The target is a hemerythrin-like domain-containing protein from a Planctomycetales bacterium.

Target sequence: MPYAPSQVSFNAAFLSEIKEDNQRLQELLSETEIMFRRIPRHRYSVEQKRASVQRLLKLRDQLALHFALENAFGYLVDVIDIAPRLCNRAKAMIAEHDYLFLELCELIDDAEAALYDEGNAASVVNVARDYFRFLQKFYDHEAAENALLLDAFDSDLGVGD

Starting minibinder sequence: RRRKAFNLFDVFYEFFELLIELLKRLQANNDNDDEPTFEISEEELQRLDDLFEEVVELVGDGDFVVRRARRKYDRFMELVEQQ

Predicted complex (target, then binder):
Amino acid sequence: MPYAPSQVSFNAAFLSEIKEDNQRLQELLSETEIMFRRIPRHRYSVEQKRASVQRLLKLRDQLALHFALENAFGYLVDVIDIAPRLCNRAKAMIAEHDYLFLELCELIDDAEAALYDEGNAASVVNVARDYFRFLQKFYDHEAAENALLLDAFDSDLGVGD
Amino acid sequence: RRRKAFNLFDVFYEFFELLIELLKRLQANNDNDDEPTFEISEEELQRLDDLFEEVVELVGDGDFVVRRARRKYDRFMELVEQQ
Repeated sequence: MPYAPSQVSFNAAFLSEIKEDNQRLQELLSETEIMFRRIPRHRYSVEQKRASVQRLLKLRDQLALHFALENAFGYLVDVIDIAPRLCNRAKAMIAEHDYLFLELCELIDDAEAALYDEGNAASVVNVARDYFRFLQKFYDHEAAENALLLDAFDSDLGVGD
Repeated sequence: RRRKAFNLFDVFYEFFELLIELLKRLQANNDNDDEPTFEISEEELQRLDDLFEEVVELVGDGDFVVRRARRKYDRFMELVEQQ
């Protein structure tokens, strides 16, 4: 049995399922980005507006699964056990999950409002812009998580002090 | 509608938090072969099932995220049965 750095180690099949969940999330993020980049700036059909909302709802559900797994037993939990000096950074990553999820929910509200003709301030151009901002924040978050994990494993092995 | 989305994240988190707590107990019991330190009660298993059913109610049976959560739940139950 290979060395496991945490008492919460899972078998290879469970880790493979988490990898599949992450791949699905990446696919949804990319497909949604492509969708918003292809739409003409000045017009958006009702069908395209509805498709946008449906895509964002699927993304929300997948993001909820992704962050819930990371909060409960992803590598962030292992980091706290392995390298207690990184505890504040790990807790900050977990706190960012709430903020990113809320931002996506607010984006969905704006996308639904854009389906109406009258009285709504939100437009598809604003929704697309806000999605690109969200996406950049999500990728920055993922990069910070990866950097934290690398730091933790270097600490555990005594290499990257 | 917005209430439903917030409930989903909270329910998923509560489900996985309980799941990981119970997995830690299973792993601790395996490390102490002669001393079963922690048991998983019927009430805790029922709570886990209740939380999963709440996910199904919020998302809809047959949805992709429900199927993924179910696979993780089923793998956990397999480990319990091996106890």

All structures and outcomes below come from computation rather than measurement and remain unverified predictions.

## Trial 1

The binder receives leucine in place of Arg1, alanine in place of Leu19 and leucine in place of Phe64. Arg1 forms a salt bridge with target Glu112, Leu19 has no steady contact, and Phe64 rests against target Arg24 and Gln62. Next to the reference (the best design so far, here the start), the variant is predicted to bind far worse and is dropped. It has no reliable pose, and no single edit can be blamed.

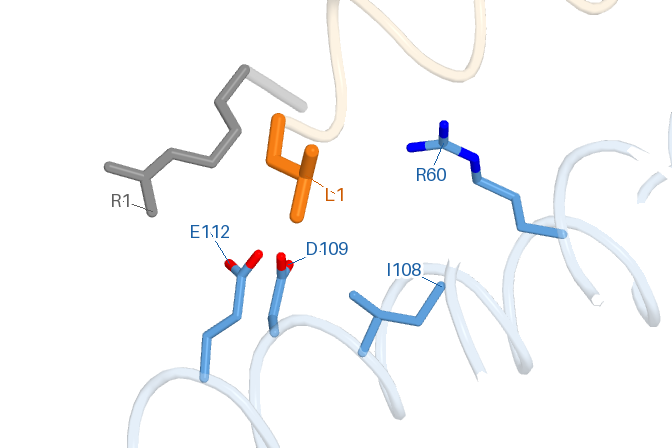
Leucine in place of binder Arg1, overlaid on the earlier pose near target Asp109 and Glu112, with the old side chain gray, the new one orange and target residues blue. Each close-up shows one of several predicted models, with close polar atoms joined by dashes; the text goes by what most predictions agree on, which may be fewer bonds.

## Trial 2

The edit is asparagine in place of binder Lys24, which lies against Val8 in a target loop. Predicted binding falls, and the reference stays. The variant's placement is uncertain, but asparagine may be too short to supply the nonpolar contact of lysine's stem.

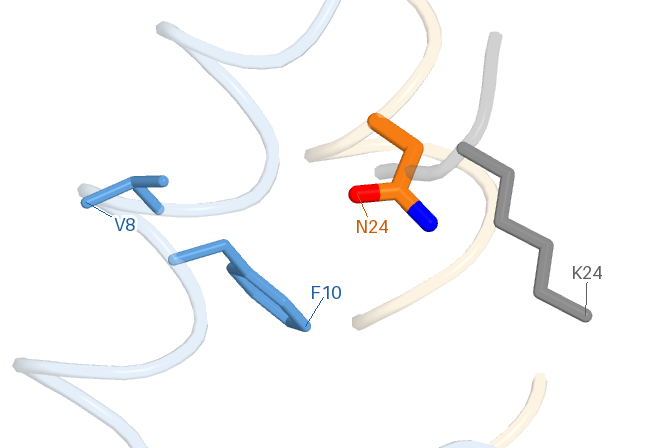
Asparagine in place of binder Lys24, with target Val8 and Phe10.

## Trial 3

Isoleucine goes in place of Phe16, a first-helix binder residue touching target Leu65, Ala68 and Leu69. The resulting binder is expected to grip less firmly than the reference and is discarded. No dependable pose emerges, though a smaller aliphatic side chain plausibly covers this hydrophobic patch less well than a ring.

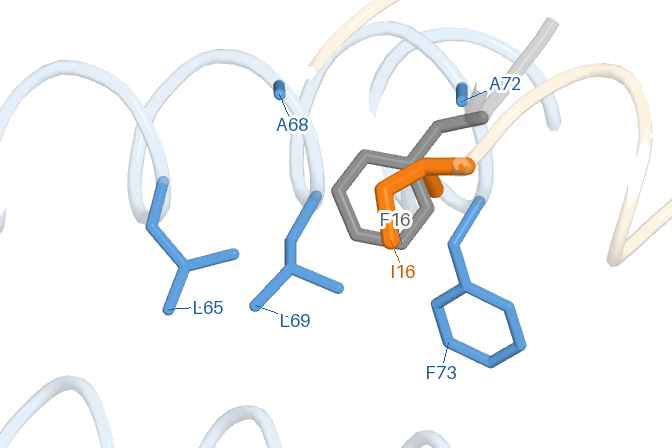
Isoleucine in place of binder Phe16, with target Leu65, Ala68 and Leu69.

## Trial 4

The binder takes tryptophan in place of Gln27 and threonine in place of Asp31. Gln27 hydrogen-bonds to the backbone of target Val8, while Asp31 has no stable contact. The pair hurts predicted binding and is not kept. Tryptophan may be too bulky beside the target loop, but the pose is unresolved and the threonine could also be responsible.

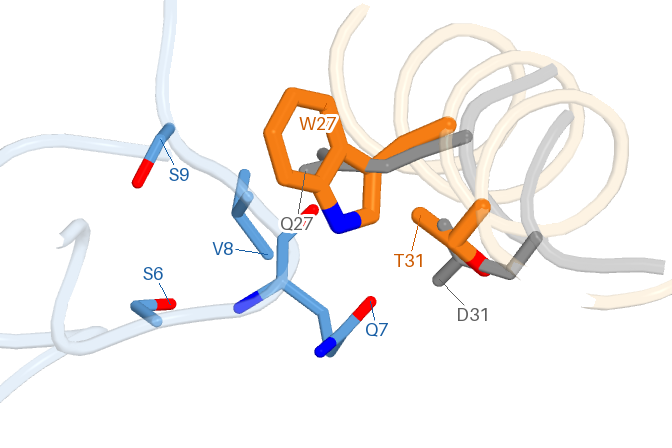
Tryptophan in place of binder Gln27 and threonine in place of Asp31, overlaid on the earlier pose near target Gln7, Val8 and Ser9.

## Trial 5

The edit is tyrosine in place of Phe64, which contacts target Arg24 and Gln62 from the binder's third helix. This variant is predicted to bind far better and becomes the reference. Tyr64 keeps only the Arg24 contact, while binder Arg2 gains a salt bridge to target Glu106 and binder Ala5 reaches target Phe101. A hydroxyl may suit these polar surroundings, although the contacts do not explain so large a gain.

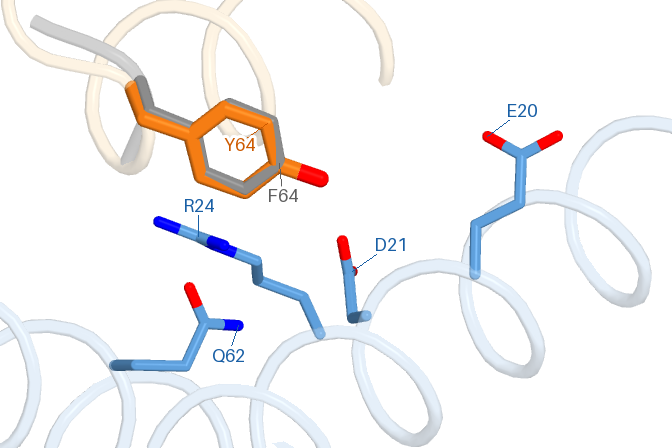
Tyrosine in place of binder Phe64, with target Glu20, Asp21, Arg24 and Gln62.

## Trial 6

Leucine goes in place of binder Phe6, which now touches target Phe101 and Leu102. Computed binding is essentially flat, so the reference stands. Leu6 loses Leu102 but retains Phe101, suggesting that a smaller hydrophobic side chain suffices here.

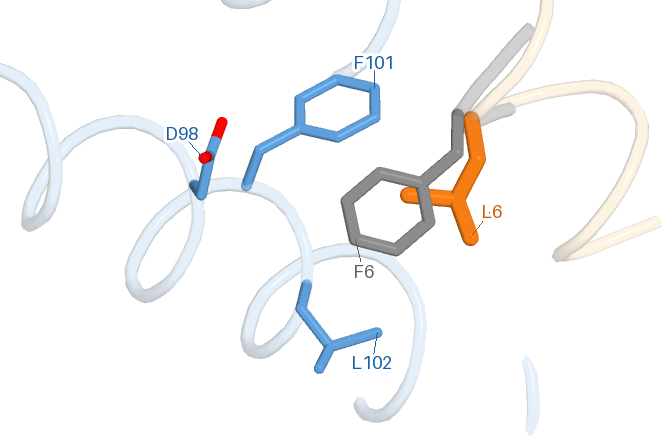
Leucine in place of binder Phe6, with target Phe101 and Leu102.

## Trial 7

The binder receives leucine in place of Phe16 and glycine in place of Lys72. Phe16 covers target Leu65 and Leu69, while Lys72 touches target Phe14 and Leu69 and pairs with Asp21. The modelled grip is far weaker, and both edits are dropped. No trustworthy pose results. Losing the ring could hurt, as in trial 3, and glycine both removes a contacting side chain and tends to destabilize helices.

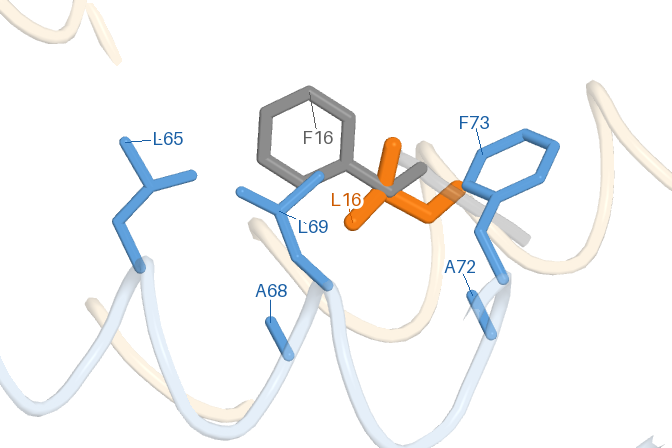
Leucine in place of binder Phe16, with target Leu65, Ala68 and Leu69.

## Trial 8

The edits are glutamate in place of binder Gln27 and glutamate in place of binder Asp63. Gln27 now hydrogen-bonds to target Ser9, and Asp63 sits in a loop near the like charge of target Asp61. Together they help predicted binding and give a new reference. Glu27 only grazes target Asn11, whereas Glu63 forms a salt bridge with target Lys58. Trading repulsion for attraction is a plausible cause, but neither edit is tested alone.

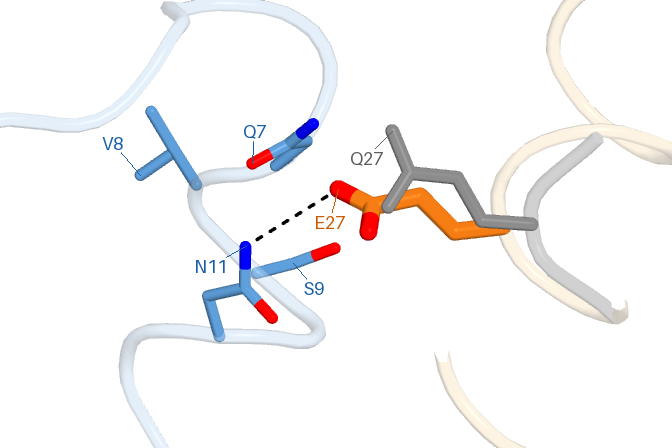
Glutamate in place of binder Gln27, with target Val8, Ser9 and Asn11.

## Trial 9

Leucine goes in place of binder Tyr13, which lies against target Asn71 and Ala72. The variant is predicted to bind about as well as the reference and is not adopted. Leu13 touches target Ala68 and Asn71, so a shifted nonpolar contact apparently makes up for the ring.

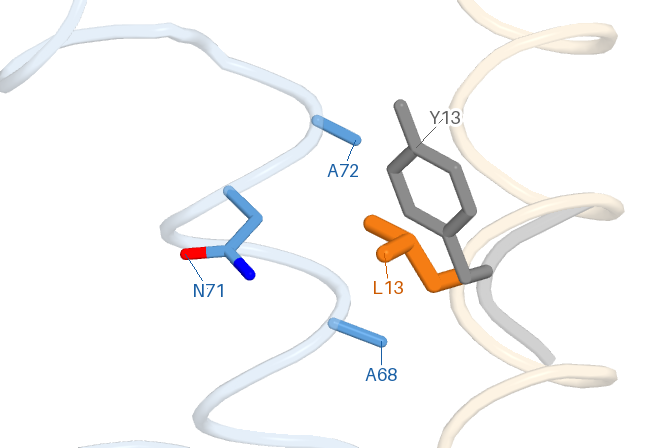
Leucine in place of binder Tyr13, with target Ala68, Asn71 and Ala72.

## Trial 10

The edit is lysine in place of binder Arg2, which has no steady contact in the current reference. Predicted binding holds level, and arginine stays. Lys2 forms a salt bridge with target Glu106, but the charge is unchanged and such a pair at the interface's edge probably adds little.

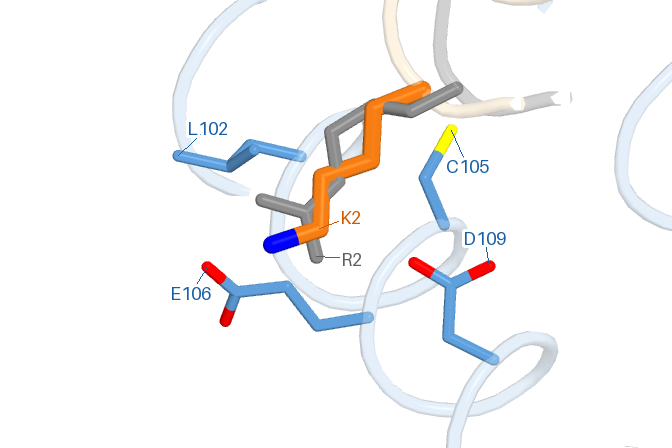
Lysine in place of binder Arg2, with target Glu106 and Asp109.

## Trial 11

Tyrosine goes in place of binder Lys72, which touches target Phe14 and Leu69 and forms a salt bridge with Asp21. This binder is expected to hold the target more firmly and becomes the reference. Tyr72 nestles among target Phe14, Glu17, Ile18, Leu69 and Phe73, and hydrogen-bonds to Asp21 and the backbone of Glu17 and Ile18. The ring likely fills this largely hydrophobic site better, while the hydroxyl preserves a polar link.

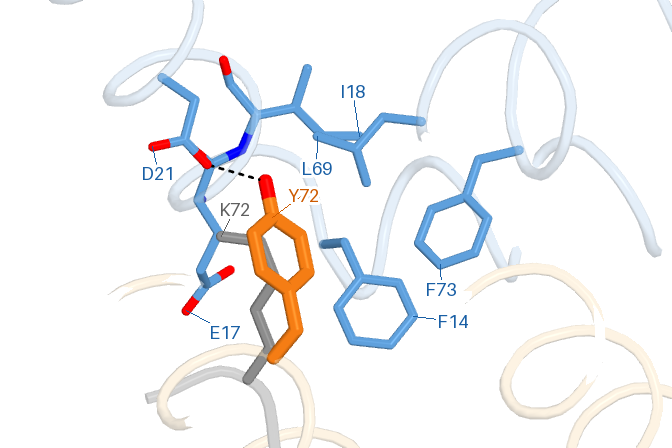
Tyrosine in place of binder Lys72, with target Phe14, Ile18, Asp21, Leu69 and Phe73.

## Trial 12

The edit is leucine in place of Gln83, the binder's last residue, which makes no lasting target contact. It leaves predicted binding about the same and is not retained. Leu83 also stays clear of the target, which probably explains the result, although binder Leu79 gains contact with target Ala13 and Phe14.

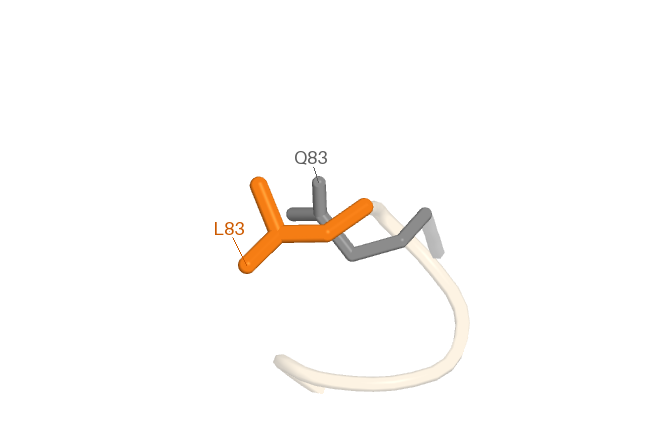
Leucine in place of binder Gln83, with no target residue close enough to be drawn.

## Trial 13

The binder takes histidine in place of Arg2, phenylalanine in place of Leu8 and threonine in place of Ile20. On the target, Arg2 now pairs with Glu106 and Asp109, Leu8 touches Asp61 and Ala64, and Ile20 touches Phe10 and Phe73. The variant is predicted to bind about equally well, and the reference remains. His2 meets target Cys105 and hydrogen-bonds to Asp109, Phe8 keeps the same partners, and Thr20 touches target Ala72 and Phe73. These positions may be tolerant, or the effects may cancel.

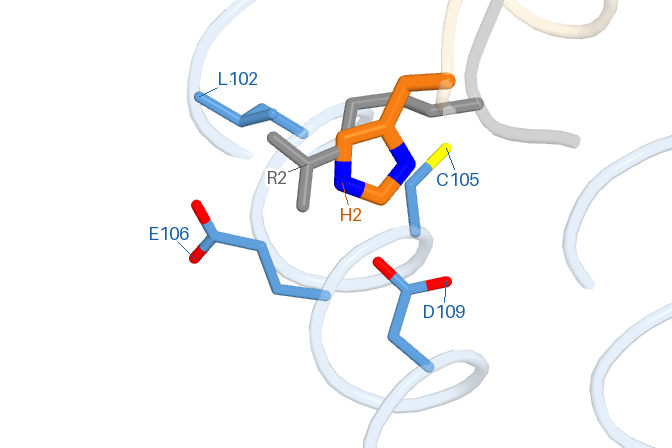
Histidine in place of binder Arg2, with target Cys105, Glu106 and Asp109.

## Trial 14

The binder receives tyrosine in place of Phe9, arginine in place of Asn30 and isoleucine in place of Arg75. Phe9 contacts target Phe67, Ala68, His97 and Phe101, and Asn30 has no steady partner. Arg75 touches target Phe14 and hydrogen-bonds to the backbone of Ala13. Predicted binding rises, and all three edits enter the reference.

Tyr9 sits against target Ala64, Phe67 and Phe101 and hydrogen-bonds to the side chain and backbone of Asp98. Arg30 reaches target Phe10 and hydrogen-bonds to the Val8 backbone, while Ile75 lies against target Phe14 and Glu17. The added polar links and the hydrophobic partner for Phe14 could each contribute.

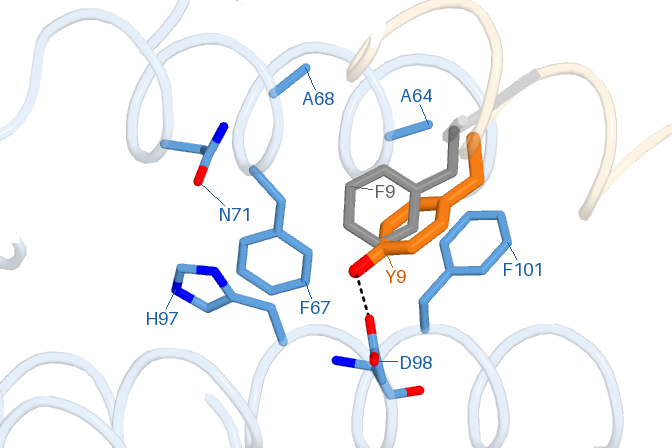
Tyrosine in place of binder Phe9, with target Ala64, Phe67, Asp98 and Phe101.

## Trial 15

The binder takes leucine in place of Phe6, leucine in place of Tyr13 and isoleucine in place of Leu79. On the target, Phe6 touches Phe101, Leu102 and Cys105, and Leu79 touches Phe10 and Phe14. Tyr13 contacts target Phe67, Ala68 and Asn71 and hydrogen-bonds to His97. The modelled grip is about as firm as before, and the reference is kept. Leu6 retains only target Phe101, Leu13 retains Ala68 and Asn71, and Ile79 keeps its predecessor's partners. As in trials 6 and 9, the rings at binder positions 6 and 13 appear dispensable.

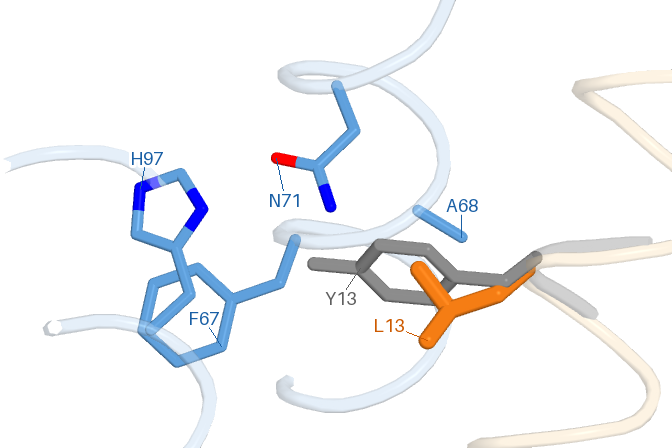
Leucine in place of binder Tyr13, with target Phe67, Ala68, Asn71 and His97.

## Final design and target preferences

The best design comes from trial 14 and carries Tyr9, Glu27, Arg30, Glu63, Tyr64, Tyr72 and Ile75. It is predicted to bind far better than the start, with a confidently modelled interface.

Final sequence: RRRKAFNLYDVFYEFFELLIELLKRLEANRDNDDEPTFEISEEELQRLDDLFEEVVELVGDGEYVVRRARRYYDIFMELVEQQ

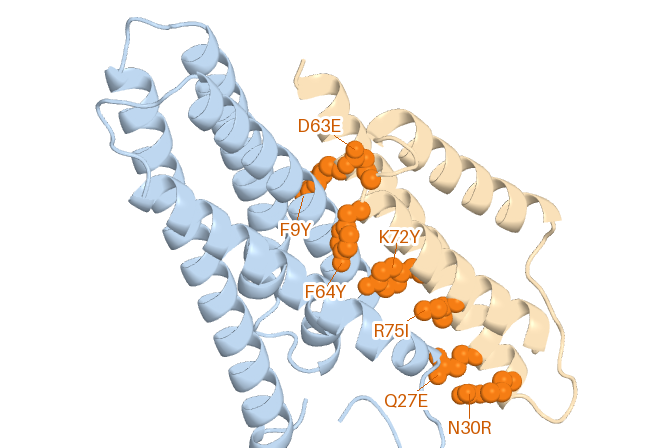
The final complex, with the target pale blue, the binder pale orange and side chains that differ from the start as orange spheres.

The predictions favor aromatic side chains on the target's hydrophobic patches, with a hydroxyl where polar groups adjoin. The clearest cases are binder Tyr64 beside target Arg24, binder Tyr72 between target Phe14, Leu69 and Asp21, and binder Phe16 over target Leu65 and Leu69. Binder Tyr9 near target Asp98 fits this pattern, though it is tested only with other edits.

Binder Leu23, Ile75 and Leu79 give target Phe14 further nonpolar cover, and binder Arg68 and Arg71 complement the acidic stretch of target Glu17, Glu20 and Asp21. Of these, only Ile75 arises from an edit, so the support is mostly structural. Binder positions 6 and 13 accept leucine, position 2 accepts lysine, and leucine at 83 adds nothing evident.

The predictions argue against replacing the ring at binder position 16 with an aliphatic side chain or shortening Lys24 to asparagine. Less certainly, since they come from combined edits, they disfavor tryptophan at binder position 27, leucine at 64, glycine at 72 and a negative charge held close to target Asp61.